# Mutating a nanobody against an Oceanithermus DUF72 protein

The nanobody covers a patch of helices and loops on a DUF72 domain-containing protein from Oceanithermus. This surface mixes aliphatic and aromatic side chains with exposed backbone and a few charges.

Target sequence, possibly a single domain: MELYLGTGGFSYPYWKGVFYPPGLKPSDYLWHYARHFNAVEVNASFYHVPTARTFAGMLERSGGRVRFAVKVHRSVTHARDATDGVYARLFEATRPLAEAGVLGPFVAQFPYGFHRTPKNRRYLLEVARRFEGHTLAVELRHDSWARDPVWNAFRELGLVWVSADYPPLAGLPQSGLVATAPVAYLRLMGRNAAKWWDHEEREERYDYLYTPEELRPYVRALAERAGELREAWVVFHNTPRGQALVNLGTFKDLLEELGLEAAIVPPRPG

Starting nanobody: EVQLVESGGGLVQAGGSLRLSCVASGIDLEQGILAWYRQPPGNERDWVATIMYKTTFLADSVKGRFTVSRDNAKNTLYLQMNSLEPEDTATYYCWDNFQRIWGQGTLVTVSS

A model of the two together, with the target as the first chain:
Amino acid sequence: MELYLGTGGFSYPYWKGVFYPPGLKPSDYLWHYARHFNAVEVNASFYHVPTARTFAGMLERSGGRVRFAVKVHRSVTHARDATDGVYARLFEATRPLAEAGVLGPFVAQFPYGFHRTPKNRRYLLEVARRFEGHTLAVELRHDSWARDPVWNAFRELGLVWVSADYPPLAGLPQSGLVATAPVAYLRLMGRNAAKWWDHEEREERYDYLYTPEELRPYVRALAERAGELREAWVVFHNTPRGQALVNLGTFKDLLEELGLEAAIVPPRPG
Amino acid sequence: EVQLVESGGGLVQAGGSLRLSCVASGIDLEQGILAWYRQPPGNERDWVATIMYKTTFLADSVKGRFTVSRDNAKNTLYLQMNSLEPEDTATYYCWDNFQRIWGQGTLVTVSS
């Protein structure tokens, strides 16, 4: 089993003086990040699909040390009115990463309002068809999807179920780590229940620091499944104030306690 | 209540060494993000070093001369300063990123 550990995004001003030295230019953030982490989930693609030149620039600045998961554009998952052009642009833009062997899963995150209905099941199947030949990880935020028939369908289709960690709130899935493919994908959103729905700024939702005891069940679940997984992604989204960076360190320590540190893929030589 | 207390400042000759300590209470430093800043006389605070988990970062002006470390058992952050220069004369402050608090500072004077 190969382990890819990283954050959702890397370009945060509030990491200056925390992870990025104050004199480090933003254009050098990914170069610095790549010296410490082997994975990142690109989330800017949710709002605007970057060009192939932009992704090639990310490959260059990271020196090939980092694998990239890429979030699917909101017109696919949220508006659900994406044209063929949106899919074509996403695949064309990420080609430099694919050709370099550093493209990770595409991540399609559906909103809480996307419930398990016949219409929404048909739509999800259409999205799955559009990603044939690619690794697609799907995050479904309503607990109506977190059921054995859905996980069995994911296994048959070769879809990666995103195991997301949420606050313990009604309607949010609480399934822990679920593996539906040889690739597992864990998204740690933080457990800030007070701010998940009710916040003034979006970042408040993710303002949370995990304890070792909160992370340990995920480390144990990865250990138990190490023989059946080819790779696993662990992506921290609790980025406010650098909390995700600390929790990546905590997660590595917990992996070391279980003898799994050798599964963490070293940054590729740059 | 979270408190940071610096100590170990003093007068030292150029080329000498000094070790600063920052003792924390009310927080566990192991999961903290901590930094050293310094304020030269009549100037603004400049970043010196950060420790985040097991990773350390140093300002270019002090690389090769200073090291930052943490003793989790003593809940203490250290700044080891070697090959001190008169330009290192400053009040040195400990900073906790999560709590957004400063210590009171400790004065380091490096004489020619």

Residues are numbered sequentially along each chain, without an antibody numbering scheme. Every structure and every effect on binding here is computed, not measured. Each variant is made from the best design so far, the incumbent, and compared with it.

## T55M and F57L

With T55M and F57L in CDR2, the modelled interface improves. The binder's T55 only grazes target H36, whereas methionine packs against both H36 and F19. Leucine at 57 keeps target F19 but gives up H32 and H36. The longer nonpolar side chain at 55 may compensate, though the mutations are not separated. Both enter the incumbent.

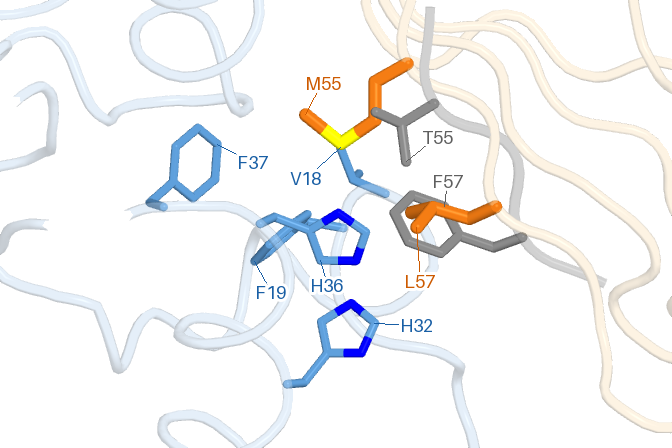
T55M and F57L near target F19, H32 and H36, with old side chains gray, new ones orange and target residues blue. Here and below, any dashes link polar atoms that lie close in one sampled model; the text goes by what most predictions agree on, which may be fewer bonds.

## F98D

F98D in CDR3 is predicted to weaken binding sharply. The binder's F98 packs against target R241 and Q243 and hydrogen-bonds to R241 through its backbone. With aspartate, no reliable pose emerges. Despite the nearby arginine, this site probably needs nonpolar bulk more than a countercharge.

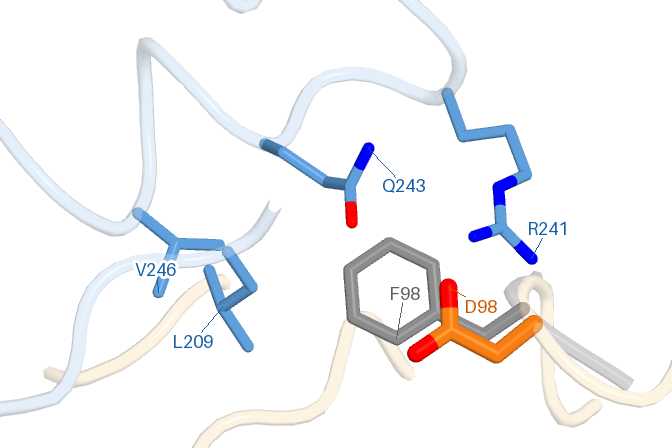
F98D beside target L209, R241 and Q243.

## F98I

Predicted affinity rises substantially with F98I. Isoleucine retains the backbone hydrogen bond and the Q243 contact, and trades packing on target R241 for L209. Elsewhere, binder T50 regains a hydrogen bond to the target's G17 backbone. A branched aliphatic group may fit here better than a flat ring. I98 is carried forward.

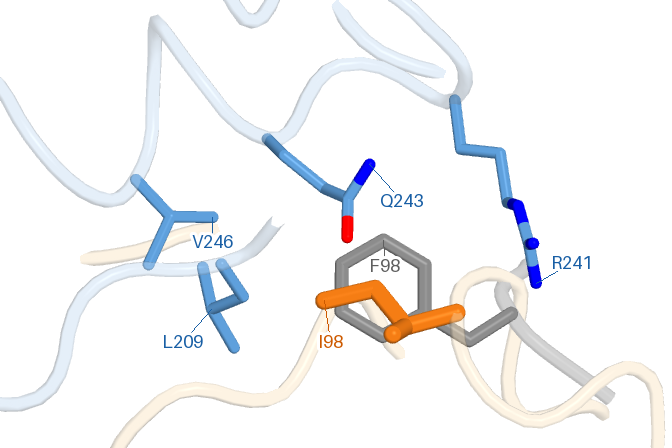
F98I beside target L209, R241 and Q243.

## L57F

On its own, the reversion L57F makes the modelled interface deteriorate. The binder's L57 by now lies along target V18, F19, Y20 and P21, while phenylalanine touches F19 and H36. Binder M55 also loses F19, suggesting that these neighbors compete for room in this background. Leucine stays.

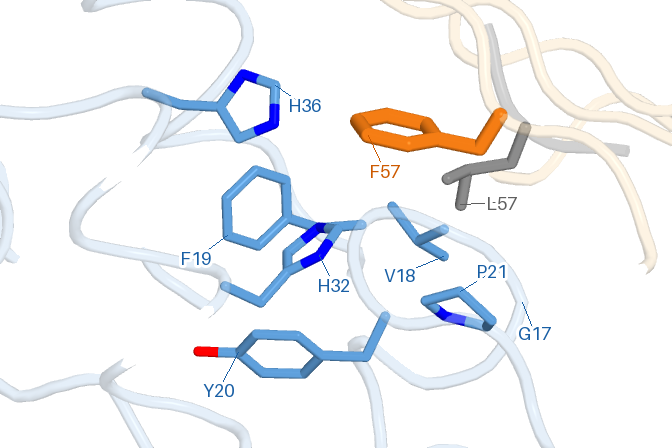
L57F near target V18 through P21, H32 and H36.

## M52V and L57F

Pairing M52V with L57F is predicted to strengthen binding. The binder's M52 contacts target F19, L245 and V246; valine contacts V18 and L245. F57 leaves the leucine's track along the loop and settles against target F19, H32 and H36. Because L57F alone is unfavorable, M52V makes the difference, perhaps by freeing space around F19 for the ring. The pair joins the incumbent.

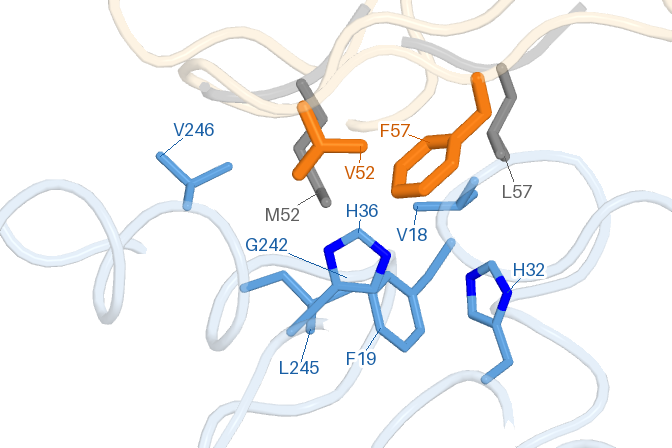
M52V and L57F among target V18, F19, H32, H36 and L245.

## Y53A

Y53A in CDR2 leaves predicted affinity about the same. The binder's tyrosine covers target V246, G249, T250 and D253 and hydrogen-bonds to D253, while alanine merely brushes L245 and G249. New contacts may offset the loss: binder V52 reaches V246, and binder K54 adds a salt bridge to E256. The incumbent is unchanged.

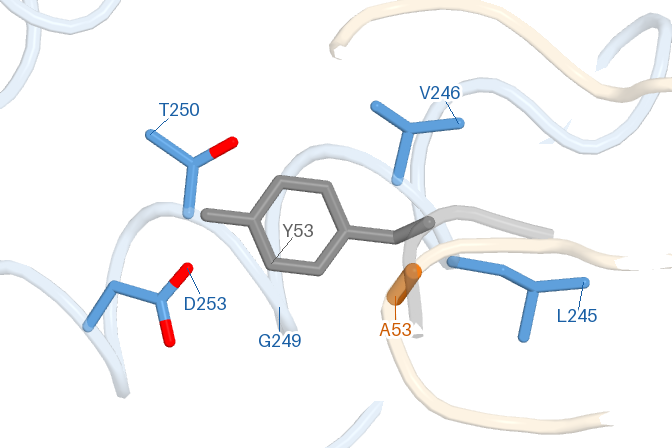
Y53A facing target V246, G249, T250 and D253.

## Y53E and M55E

The modelled interface deteriorates severely under Y53E and M55E. No dependable pose is found, so any explanation rests on the old contacts. Glutamate at binder 53 would face the like charge of target D253, and at 55 it would replace a methionine nestled against target F19, H36 and F37. Either could be costly, and neither is kept.

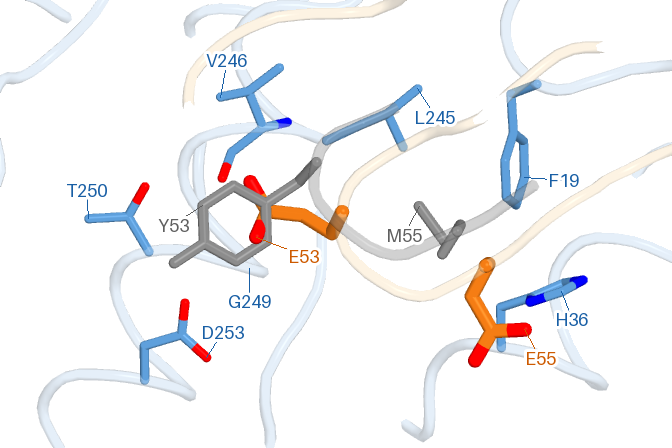
Y53E and M55E with target F19, H36 and D253.

## F57N and N97H

F57N with N97H brings a large fall in predicted affinity. Asparagine at binder 57 hydrogen-bonds to the target's F19 backbone and touches P21, but abandons H32 and H36. In CDR3, histidine packs on target V18 and R241 without the hydrogen bond that N97 makes to the R241 backbone. Either loss could explain the decline, and the pair is dropped.

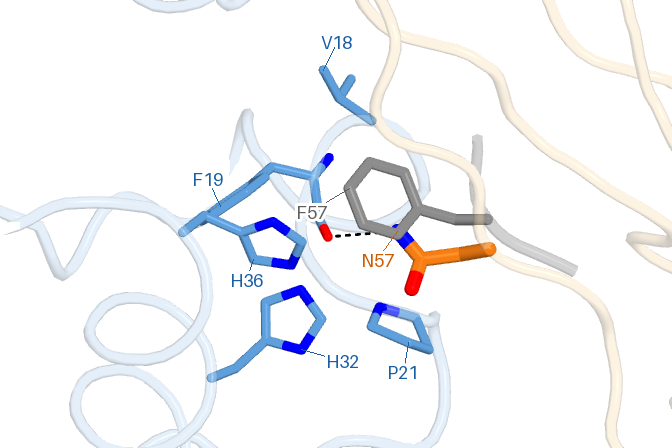
F57N near target F19, P21, H32 and H36.

## L29V, Q31M, Y53G and F57L

Together, L29V, Q31M, Y53G and F57L are predicted to weaken binding greatly. Binder position 29 makes no stable contact before or after. M31 keeps the glutamine's packing on target L209 and V246 but loses its hydrogen bond to the Y210 backbone. G53 lets go of the target, and L57 holds only F19. Thinner packing and a more flexible CDR2 are plausible causes, but none is isolated. The incumbent stands.

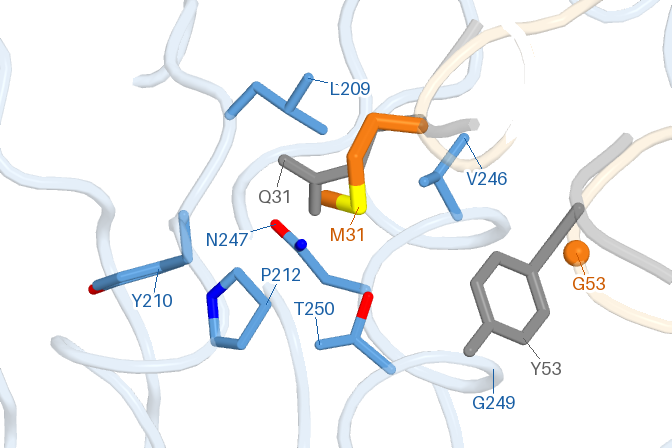
Q31M and Y53G with target L209, Y210, V246, G249 and T250.

## Y53A and L58Y

The modelled interface holds roughly steady with Y53A and L58Y. Alanine again gives up the tyrosine's contacts and just skims target L245 and G249. Binder position 58 has no lasting contact as either leucine or tyrosine, consistent with an outcome like that of Y53A alone. Neither is adopted.

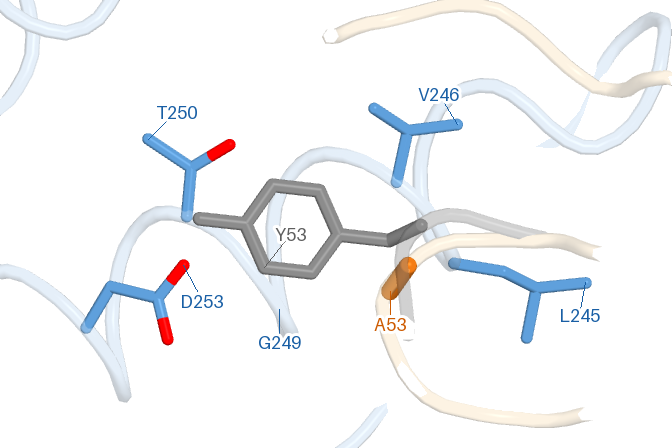
Y53A alongside target L245, G249 and D253.

## T50F and Y53S

Predicted affinity falls with T50F and Y53S in CDR2. The binder's T50 packs on target V18 and hydrogen-bonds to the G17 backbone. Phenylalanine spreads over G17, V18, F19 and P21 but cannot make that bond, and binder W47 loses G17. S53, like alanine, hardly reaches the target. Since alanine is tolerated there, T50F is the likelier cause. The variant is set aside.

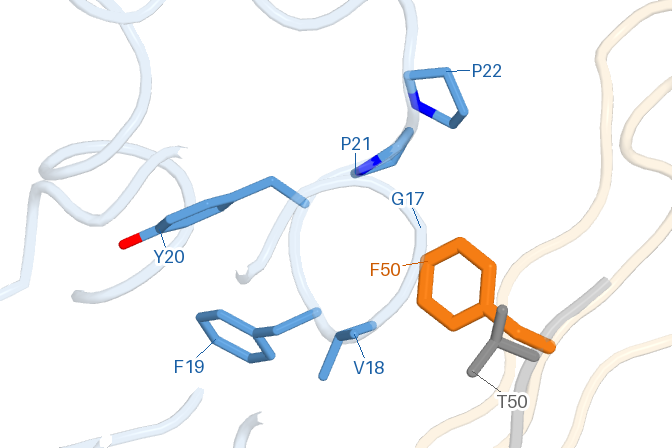
T50F against target G17, V18, F19 and P21.

## F57Y

F57Y is predicted to weaken binding markedly. The binder's tyrosine packs against the same target residues as phenylalanine, F19, H32 and H36, so the contacts do not explain the result. One possibility is that the added hydroxyl is buried without a partner. F57 remains.

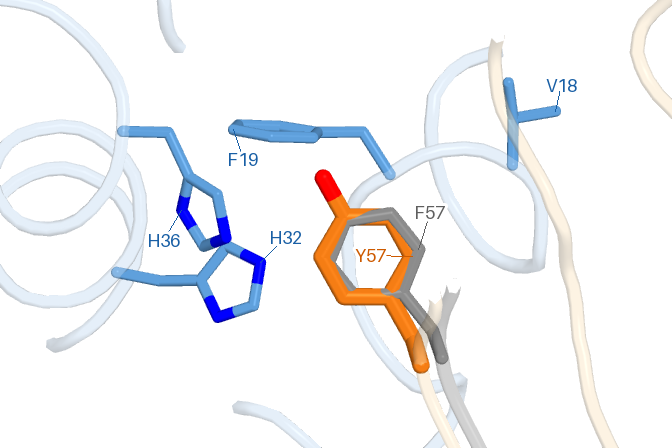
F57Y among target F19, H32 and H36.

## T50Y and F57I

With T50Y and F57I, the modelled interface deteriorates heavily. Binder Y50 packs along target G17 to F19 and exchanges the threonine's bond to G17 for backbone hydrogen bonds to F19 and Y20. I57 keeps H32 and gains P21 but loses F19 and H36. Binder Q31 also loses its hold on target L209, Y210 and V246, so the bulkier residue at 50 may be shifting the whole nanobody. Both mutations are discarded.

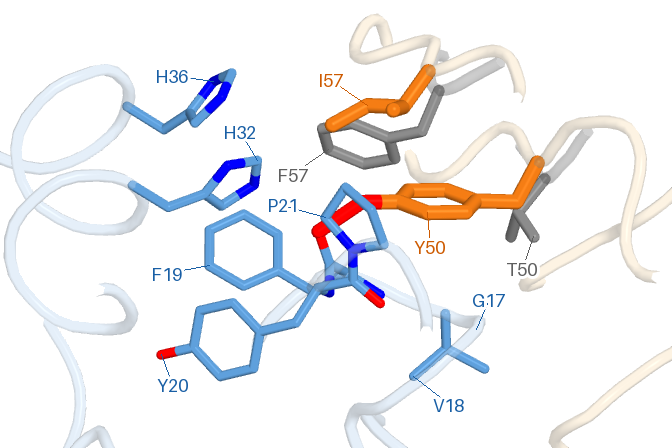
T50Y and F57I with target G17 through P21, H32 and H36.

## E30K, Q31M, I33V and Y53A

Predicted affinity rises when E30K, Q31M and I33V in CDR1 accompany Y53A. Binder E30 has no steady contact, whereas lysine sits at the edge of target V246 and D253, where a positive charge should be more welcome. M31 keeps L209 and V246 without the bond to Y210. V33 keeps V18 and G242 but releases V246, which binder V52 picks up. As with Y53A alone, the tyrosine's contacts go and binder K54 reaches target E256.

Y53A is neutral by itself, so the gain probably involves CDR1, though no single mutation can be credited. All four enter the incumbent.

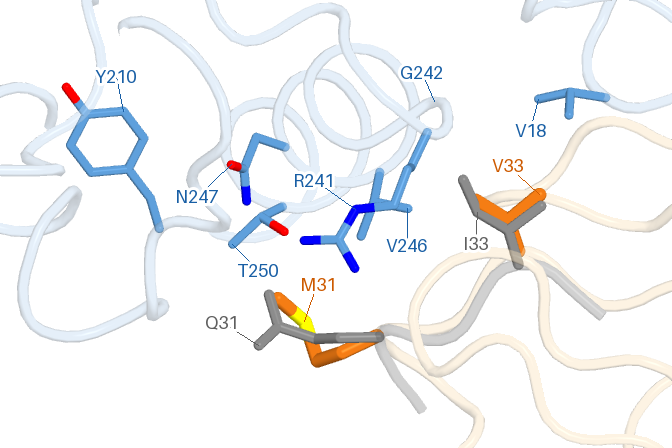
Q31M and I33V near target V18, Y210, G242 and V246.

## T50E

T50E causes a steep drop in predicted affinity. No trustworthy pose remains. The binder's threonine sits against target V18 and bonds to the G17 backbone, a spot probably too tight and poorly solvated for a longer, charged side chain. T50 is retained.

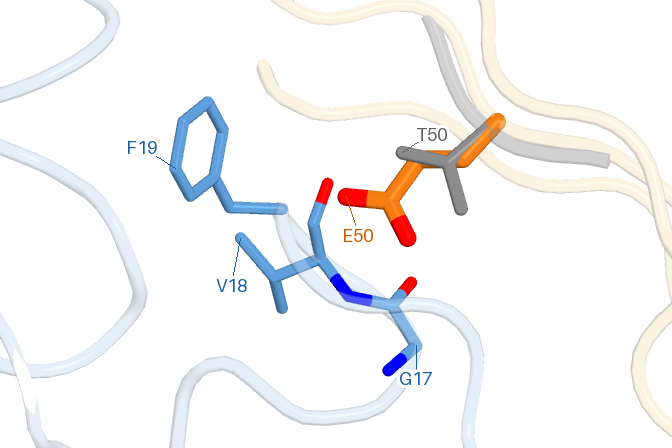
T50E laid onto the earlier design's pose, beside target G17, V18 and F19.

## G32R, V33T, K54R and N97P

The combination of G32R, V33T, K54R and N97P is predicted to weaken binding considerably. Binder G32 grazes target V246, while arginine packs on L209, and neighboring M31 loses both. T33 keeps V18 and trades G242 for V246. R54 retains the lysine's salt bridges and adds one to target E261, but approaches the positive K252. P97 still touches V18 yet loses the hydrogen bond to the R241 backbone. Any of these disturbances could outweigh the extra salt bridge, and none of the mutations is kept.

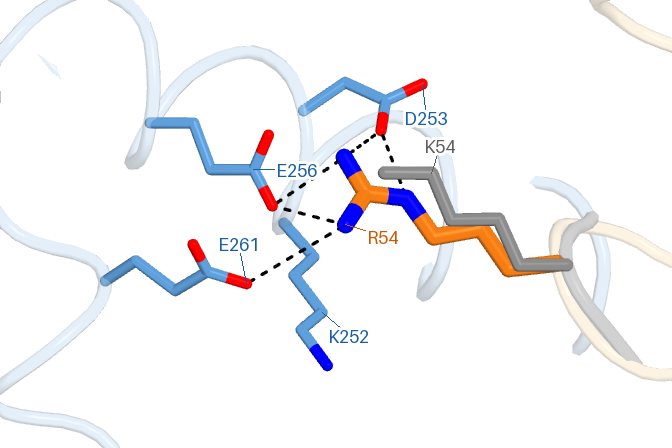
K54R among target K252, D253, E256 and E261.

## V33L, T50Y, M55P and I98Y

Under V33L, T50Y, M55P and I98Y, the modelled interface deteriorates drastically. The variant cannot be placed with confidence. Larger side chains at binder 33, 50 and 98 may crowd the target around G17, V18, L209 and G242, while proline would remove the methionine's reach to F19, H36 and F37. The causes cannot be separated, and the incumbent stands.

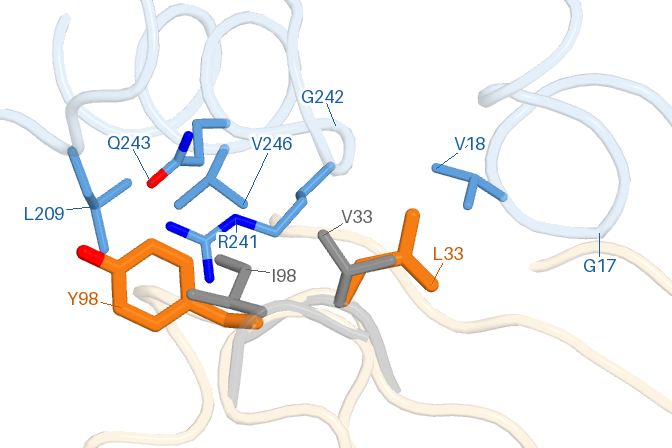
V33L and I98Y laid onto the earlier design's pose, near target V18, L209, G242 and Q243.

## What this target wants from a binder

The best design carries E30K, Q31M, I33V, M52V, Y53A, T55M and F98I, with F57 restored. Its modelled interface is confident, and its predicted affinity is far above that of the start.

Final nanobody: EVQLVESGGGLVQAGGSLRLSCVASGIDLKMGVLAWYRQPPGNERDWVATIVAKMTFLADSVKGRFTVSRDNAKNTLYLQMNSLEPEDTATYYCWDNIQRIWGQGTLVTVSS

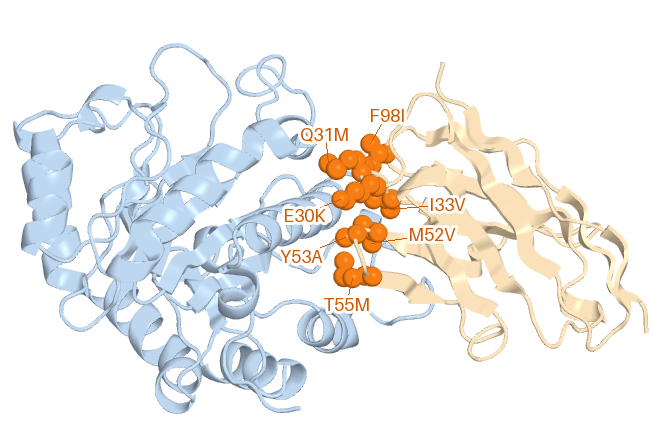
The final complex, with the target pale blue, the binder pale orange and side chains that differ from the start as orange spheres.

The predictions favor nonpolar packing of carefully matched size. Isoleucine at binder 98 suits target L209 and Q243. Around target F19 and H36, methionine at 55 and phenylalanine at 57 work with a compact valine at 52; with methionine at 52, leucine is preferred at 57. Binder M31 and V33 cover target L209, V246, V18 and G242, and framework W47 rests on G17, P21 and P22.

The favored polar contacts are binder T50 to the target's G17 backbone, N97 and the backbone of I98 to R241, and K54 to the acidic D253 and E256. Only T50 among these side-chain bonds is mutated on its own. Position 53 needs no more than alanine.

The predictions argue against acidic residues at binder 50 and 98 and against tyrosine at 57. With less certainty, since these appear only in combinations, they also disfavor rings at 50, glutamate at 53 or 55, and replacing N97.